The starting design is a 93-residue minibinder directed at a bacterial orphan protein, or possibly one domain of it.

Target sequence: MKLSVSNHTSDLYAKYVNVLACGDKPISVGKLHEFTDDLAKSQLLLQDFNWDDWYLNSHLVDRPEYIADASLHECQLLLTAMTRLERFSPGVMDNMRRQGVLIAILERYNNFSMQLAC

Starting binder sequence: SREEAIRELRELAREVSRAVADGKLDEALDIVDRFVESAKRNDSYVVRGGAIISRSTLDRFRNAMRKAVERRAPPRIYLVLAAYMKEFVERLQ

A model of the two together, with the target as the first chain:
């Protein structure tokens, strides 16, 4: 877990920081699928996801700066919810990109890798 | 019909999302309020042989959206909207 998260989190940040940057360019469908697959391969999507746990932690998306101190589990909750909701409401992930939520999560993950790698 | 109800839910989601994208968060809440009041009056979401979207579920949707708008938090508005659209569509199928 720790070494896997550290290595994959750093790779994810480098690979996706420009794609997920705020701005007017939407995430393409292909890039979204690639990102989601990489999250799953990195074990960053929860298998035992609980919507009640998501709801109790949903305030973290109110302001991207709230994510700066989120736990790994909280980041996994947010990402899992978004990826599952994208199937029913296309555009959820791009909205989270536009609002700075996705890049905030990647930055938080990157900090985990720096902390764990020491 | 179920298909008609699902089309109405898709239109609701488009209208709310458009209002949020334009920065019109109070308008987004007005759209939700009108939908909930109409749904309560007309039993638009009674399903054949299955679950009914209850008045309490509609109230929870409105209250969650109201809180997100009061916080001026577009990300939470988008996620709450998506979560409830998923629940409503699932109950209509």
């Amino acid at each position: 877990m720790k070494l896997s998260v550290s290595n994959h989190t750093s790779d994810l940040y480098a690979k996706y920081v420009n794609v997920l940057a705020c701005g007017d360019k939407p995430i393409s469908v292909g890039k979204l699928h690639e990102f989601t697959d990489d999250l799953a391969k990195s074990q960053l999507l929860l298998q035992d996801f609980n919507w009640d746990d998501w709801y109790l932690n949903s305030h973290l998306v109110d302001r991207p700066e709230y994510i700066a101190d989120a736990s790994l589990h909280e980041c996994q909750l947010l990402l899992t919810a978004m990826t599952r909701l994208e199937r029913f409401s296309p555009g959820v992930m791009d909205n989270m990109r536009r609002q700075g939520v996705l890049i905030a999560i990647l930055e938080r993950y990157n900090n985990f890798s720096m902390q764990l790698a020491c | 019909s179920r298909e008609e109800a699902i089309r109405e839910l898709r239109e609701l989601a488009r209208e709310v999302s458009r209002a949020v994208a334009d920065g019109k968060l109070d308008e987004a809440l007005d759209i939700v309020d009108r939908f909930v009041e109409s749904a309560k009056r007309n039993d638009s979401y009674v399903v054949r042989g299955g679950a009914i979207i209850s008045r309490s579920t509609l109230d929870r949707f409105r209250n969650a959206m109201r809180k997100a708008v009061e916080r001026r938090a577009p990300p939470r508005i988008y996620l709450v909207l998506a979560a409830y659209m998923k629940e409503f569509v699932e109950r209509l199928q």

The binder rests mainly on its helix 4, where Pro75, Tyr78, Leu79, Ala82 and Lys86 cover a largely hydrophobic stretch of the target that includes Trp51, Trp54, Val61, Leu85, Phe88 and Met96. At one edge, binder Arg71 and Arg76 form salt bridges with target Asp62.

All structures here are models, and every effect on binding is calculated rather than measured. Each variant carries substitutions in the binder and is compared with the parent, the best design so far.

## Variant 1: Tyr78→Gln

Tyr78, on helix 4, lies against target Asn95, Met96 and Gln99 and hydrogen-bonds to Arg98. Replacing it with glutamine is predicted to be very harmful. Gln78 touches target Val92, Asn95 and Met96 and hydrogen-bonds to Ser89, but loses Arg98 and Gln99. A flexible, polar side chain probably covers Met96 poorly, and new contacts from binder Ala13 and Met85 do not compensate.

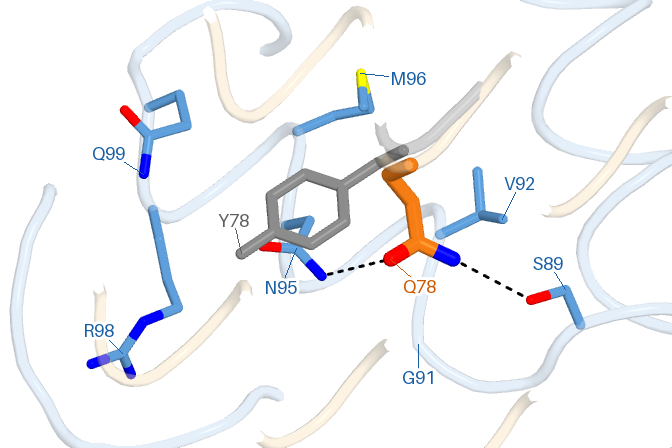
Tyr78→Gln near target Ser89, Asn95, Met96 and Arg98, with the old side chain gray, the new one orange and target residues blue. Only one of the repeated predictions is pictured each time, with dashes for its possible hydrogen bonds; a bond that most other predictions lack is treated as absent in the text.

## Variant 2: Arg71→Asn and Pro74→Asn

Arg71, on helix 3, pairs with target Asp62 and hydrogen-bonds to Arg63 through the backbone, while Pro74, on helix 4, only grazes Gln99. This variant is a much poorer predicted binder, with no reliable placement on the target. Losing the salt bridge or proline's rigidity could matter, but the two effects cannot be separated.

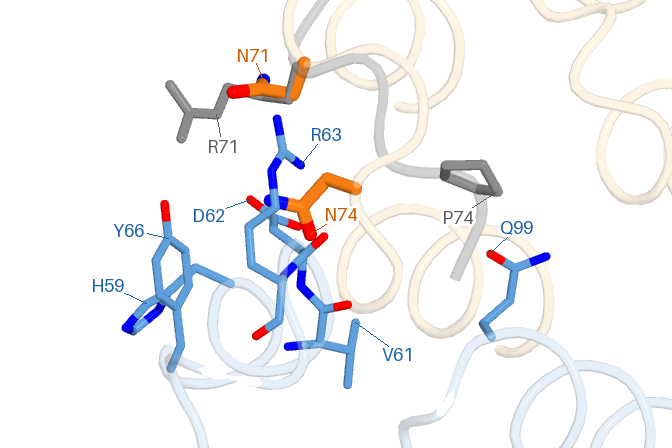
Arg71→Asn and Pro74→Asn laid onto the parent's pose, near target Asp62, Arg63 and Gln99.

## Variant 3: Ala64→Leu, Pro75→Met and Lys86→Val

Ala64, on helix 3, has no consistent target contact. Pro75 sits against target Val61, Met96, Gln99 and Val101, and Lys86 against Trp51, Leu85 and Phe88. The modelled interface deteriorates sharply.

The binder shifts: Leu64 meets target Tyr55, Met75 reaches Leu78 but leaves Gln99, and Val86 keeps Trp51 while trading its other partners for Arg84. Binder Leu79 also loses target Met96. The added hydrophobic contacts may come at the cost of helix 4's original fit.

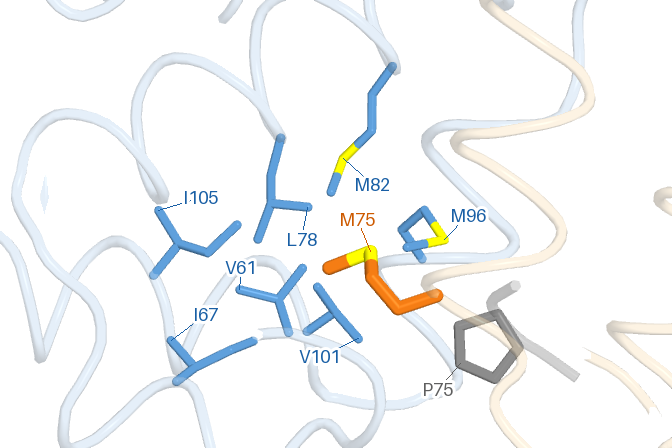
Pro75→Met among target Val61, Leu78, Met96 and Val101.

## Variant 4: Pro74→Val and Pro75→Lys

Of these neighboring prolines, the first skims target Gln99 and the second contacts Val61, Met96, Gln99 and Val101. The pair of substitutions is disfavored by the calculation. Val74 remains marginal, and Lys75 keeps its predecessor's partners except Met96. That lost packing may contribute, as may a looser start to the helix.

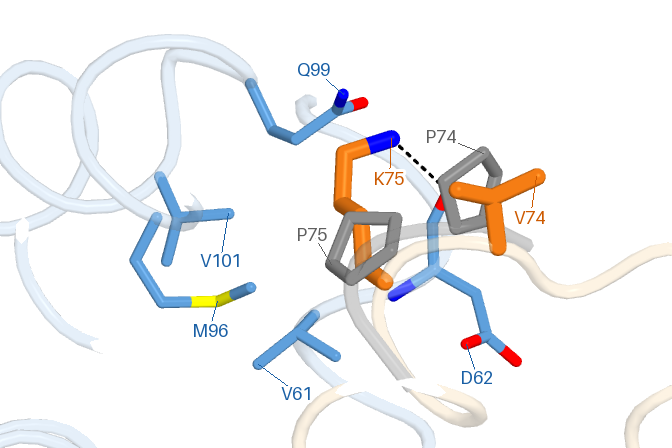
Pro74→Val and Pro75→Lys beside target Val61, Met96, Gln99 and Val101.

## Variant 5: Ala73→Glu

Ala73 lies in the loop before helix 4, against target Asp62. Glutamate here makes a far poorer predicted binder. Glu73 gains a salt bridge with target Arg63 but also brings its negative charge close to Asp62, and that repulsion probably outweighs the new pairing.

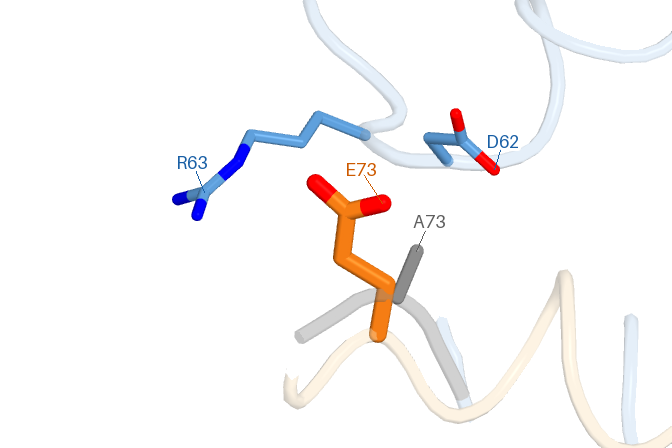
Ala73→Glu next to target Asp62 and Arg63.

## Variant 6: Met65→Ile, Ala73→Asn and Pro74→Glu

Met65, on helix 3, makes no lasting target contact, Ala73 touches target Asp62, and Pro74 brushes Gln99. The calculation strongly disfavors the combination and finds no dependable binding arrangement. The loop may tolerate larger polar residues badly, although Ile65 could instead disturb the binder's own packing.

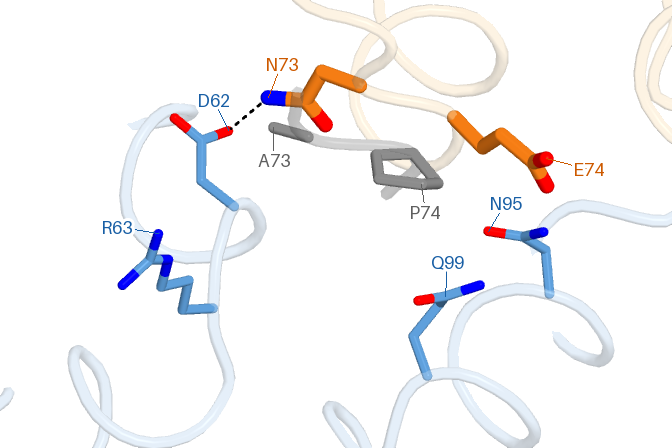
Ala73→Asn and Pro74→Glu near target Asp62, Arg63, Asn95 and Gln99.

## Variant 7: Leu79→His

Leu79 sits in the middle of the interface, against target Trp54, Val61 and Met96. Histidine is predicted to be highly damaging, and the binder's position becomes uncertain. A flat, polar ring is probably ill suited to these hydrophobic neighbors, which offer it few hydrogen-bonding partners.

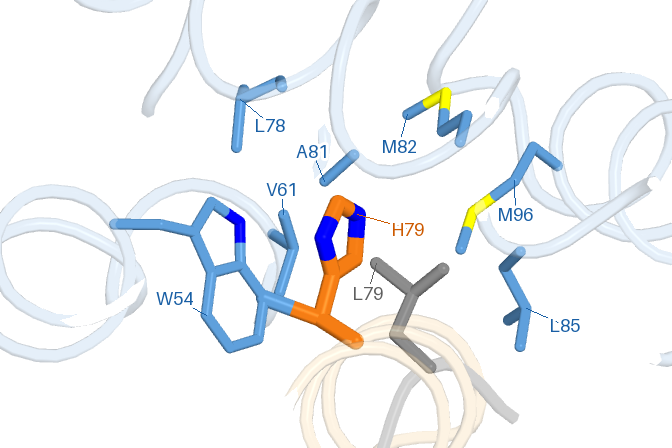
Leu79→His among target Trp54, Val61, Leu85 and Met96.

## Variant 8: Leu79→Ala and Ala82→Ser

Leu79 fills the space by target Trp54, Val61 and Met96, and Ala82, a helical turn later, touches Leu85. The resulting design is a much poorer predicted binder, without a trustworthy docked model. Alanine would leave a gap and serine would put a hydroxyl against a nonpolar surface, so either could be responsible.

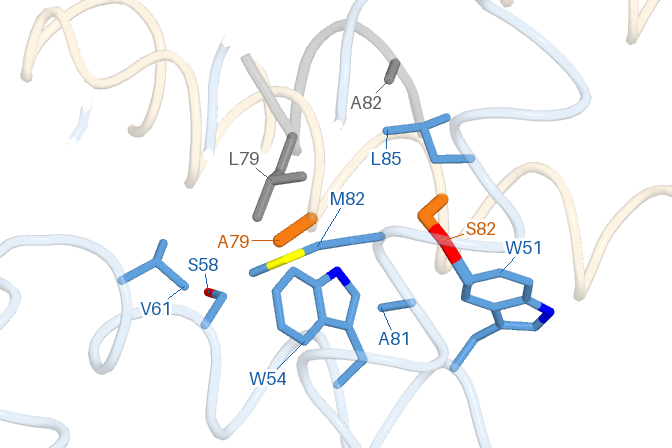
Leu79→Ala and Ala82→Ser facing target Trp54, Val61 and Leu85.

## Variant 9: Ala64→Ser

Ala64 has no regular partner on the target. Adding a hydroxyl is predicted to be very harmful, leaving no well-defined complex. The contacts do not explain this, though serine's weaker preference for helices might unsettle helix 3.

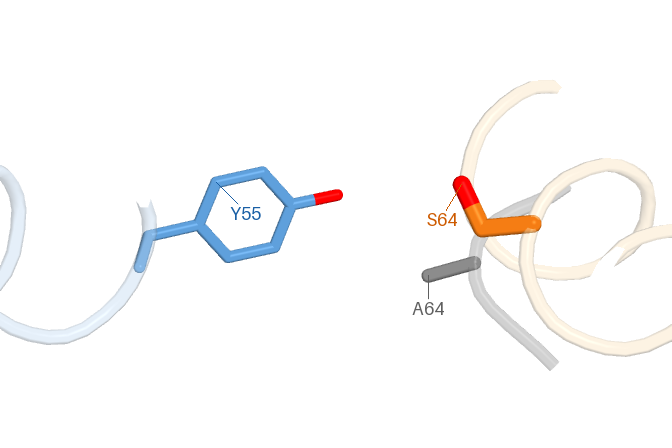
Ala64→Ser laid onto the parent's pose, near target Tyr55.

## Variant 10: Tyr78→Phe

This substitution keeps the ring that lies on target Asn95, Met96 and Gln99 but removes its hydroxyl. The calculation strongly disfavors it and cannot place the binder with confidence. In this parent, the tyrosine's hydrogen bond to target Arg98 may help hold a bulky ring in position.

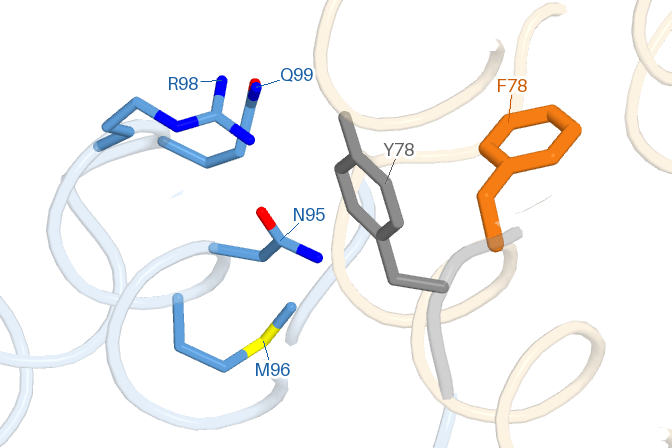
Tyr78→Phe laid onto the parent's pose, beside target Asn95, Met96, Arg98 and Gln99.

## Variant 11: Arg76→Val and Ala83→Trp

On helix 4, Arg76 lies against target Asp62 and forms a salt bridge with it, while Ala83 scarcely reaches Leu85. Together the substitutions are predicted to do severe harm, and no convincing pose emerges. Valine cannot supply the charge pairing and tryptophan may crowd the interface, but neither is tested alone.

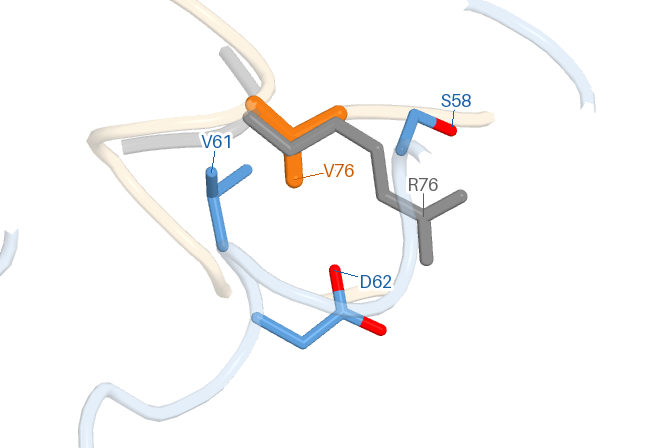
Arg76→Val near target Ser58, Val61 and Asp62.

## Variant 12: Pro74→Val and Ala83→Leu

Both original residues make only glancing contact, Pro74 with target Gln99 and Ala83 with Leu85. The modelled interface improves, and this variant becomes the parent.

Val74 now rests on target Gln99 and Leu83 reaches Trp51 and Trp54, although binder Lys86 loses target Leu85. Leucine plausibly fills space over the two tryptophans that alanine leaves empty. Val74 also appears in the disfavored variant 4, so it is no guarantee of improvement, but its share here is unknown.

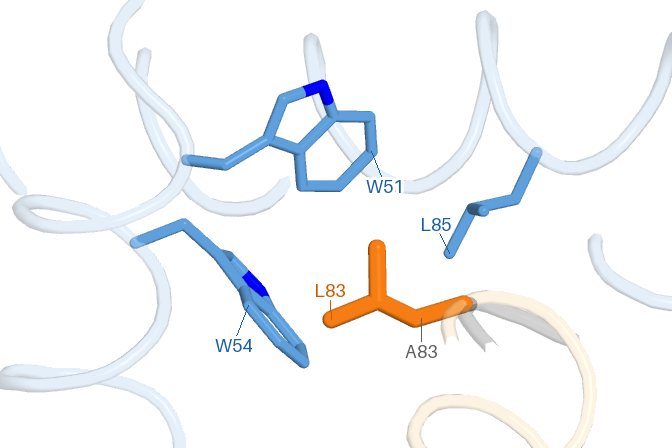
Ala83→Leu beside target Trp51, Trp54 and Leu85.

## Variant 13: Ala64→Ile, Arg71→Glu and Leu79→Thr

In the new parent, Ala64 grazes target Tyr55, Arg71 still engages Asp62 and Arg63, and Leu79 contacts Trp54, Val61, Leu85 and Met96. The modelled interface deteriorates greatly.

The binder moves, with Ile64 against target Tyr55, Glu71 near the like-charged Asp62, and Thr79 touching only Trp54 and Ala81. Binder Lys86 loses target Phe88. Charge repulsion and a poorly filled hydrophobic center are both likely costs, despite some new contacts elsewhere.

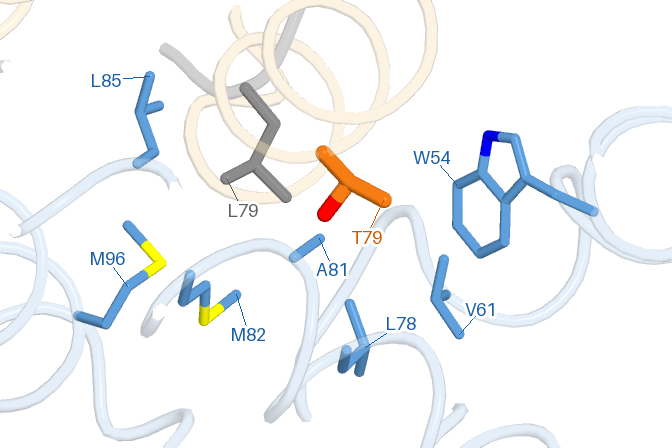
Leu79→Thr among target Trp54, Val61, Ala81 and Met96.

## Variant 14: Tyr78→Ile

Tyr78 now touches only target Asn95 and Met96, without its earlier hydrogen bond to Arg98. Isoleucine is predicted to be helpful and is carried forward with Val74 and Leu83.

Ile78 has the same two partners, so the contacts alone do not explain the gain. A compact, branched hydrophobe may fit better than an unanchored ring or a polar glutamine, though those were tried in a different parent. Binder Arg71 loses its bonds to target Asp62 and Arg63, which suggests they are dispensable here.

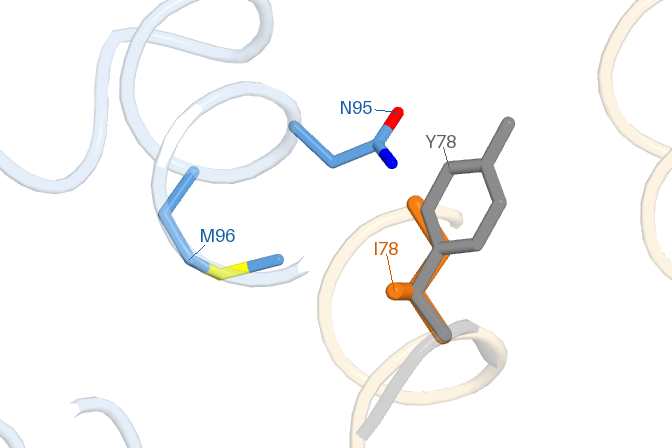
Tyr78→Ile against target Asn95 and Met96.

## Variant 15: Ser17→Asn, Pro75→Lys and Leu83→Asp

Ser17, on helix 1, has no stable target contact. Pro75 sits on target Val61, Met96, Gln99 and Val101, and Leu83 on Trp51 and Trp54. This variant is a better predicted binder and takes over as the parent.

The pose shifts and helix 1 engages. Asn17 hydrogen-bonds to target Ser89, Asn95 and the Pro90 backbone, and touches Gly91. Binder Arg10, Ala13 and Arg14 meet the Arg87 backbone, Ser89 and Pro90 of the target, respectively. Lys75 retains all of proline's partners, including the Met96 it misses in variant 4, and adds Asp62. Asp83 hydrogen-bonds to target Trp54 and lies against Tyr55, while binder Ala64 and Ala73 lose their contacts.

An amide can both donate and accept hydrogen bonds, which suits this exposed target loop. The broader interface may explain the gain, but no single substitution can be credited.

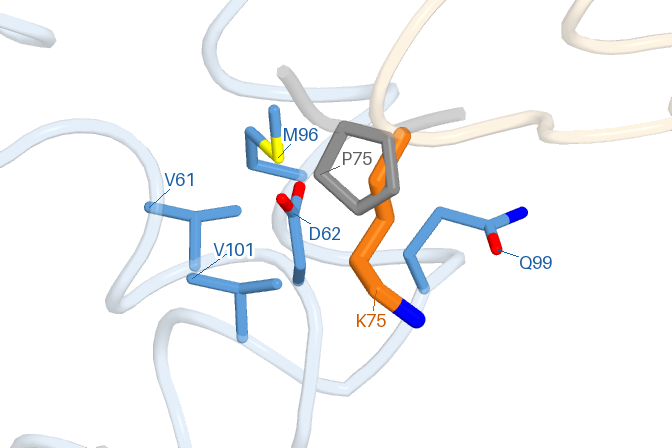
Pro75→Lys among target Val61, Asp62, Met96, Gln99 and Val101.

## Variant 16: Val20→His and Ala21→Asn

Further along helix 1, Val20 lightly touches target Asn95 and Ala21 rests on Arg98. The calculation disfavors these substitutions. His20 hydrogen-bonds to target Asn95 and Asn21 stays on Arg98, but binder Asn17 loses its contacts with Ser89 and Gly91 and its backbone hydrogen bond with Asn95. The new bond seems to come at the expense of an existing network.

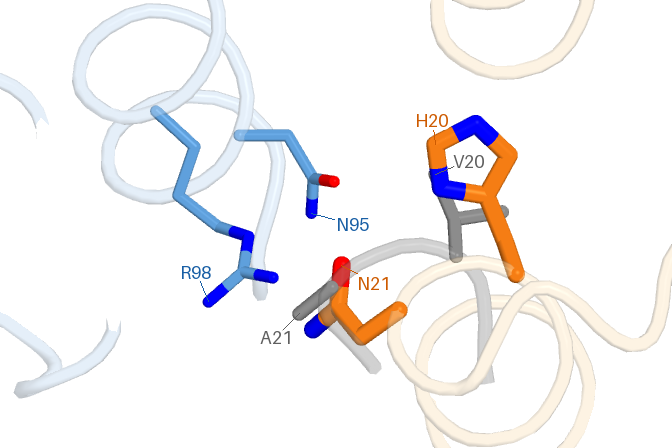
Val20→His and Ala21→Asn beside target Asn95 and Arg98.

## What this target wants from a binder

The best design is variant 15, which carries Ser17→Asn, Pro74→Val, Pro75→Lys, Tyr78→Ile and Ala83→Asp. It is a far better predicted binder than the starting design, and its interface is modelled with confidence.

Final binder sequence: SREEAIRELRELAREVNRAVADGKLDEALDIVDRFVESAKRNDSYVVRGGAIISRSTLDRFRNAMRKAVERRAVKRIILVLADYMKEFVERLQ

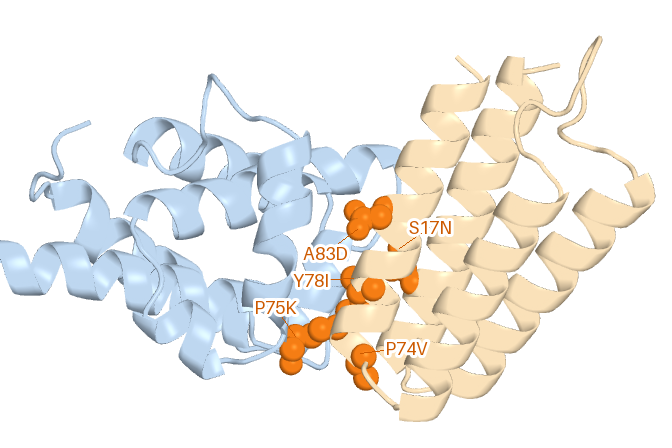
The whole final complex, with the target pale blue, the binder pale orange and side chains that differ from the start as orange spheres.

The predictions favor a hydrophobic center on binder helix 4: Leu79 against target Trp54, Val61 and Met96, a compact Ile78 over Val92, Asn95 and Met96, and a small Ala82 on Leu85. Further along, binder Met85, Lys86 and Val89 cover target Phe88, with the long lysine also reaching Trp51 and Tyr55.

At the edges, the favored designs keep binder Arg76 near target Asp62 and accept proline or, in the final setting, lysine at position 75. Position 83 can meet target Trp54 through leucine's packing or aspartate's hydrogen bond. The best model also uses helix 1, with Asn17 bonding to the target's Ser89–Asn95 segment.

The calculations argue against acidic residues at binder positions 71 and 73 near target Asp62, smaller or polar replacements for Leu79, and glutamine or phenylalanine at 78. They also favor leaving binder Ala64 alone and keeping larger polar residues out of positions 20 and 21, where they may disturb Asn17. Because many substitutions are tested only in groups, these preferences are most secure in the combinations actually modelled.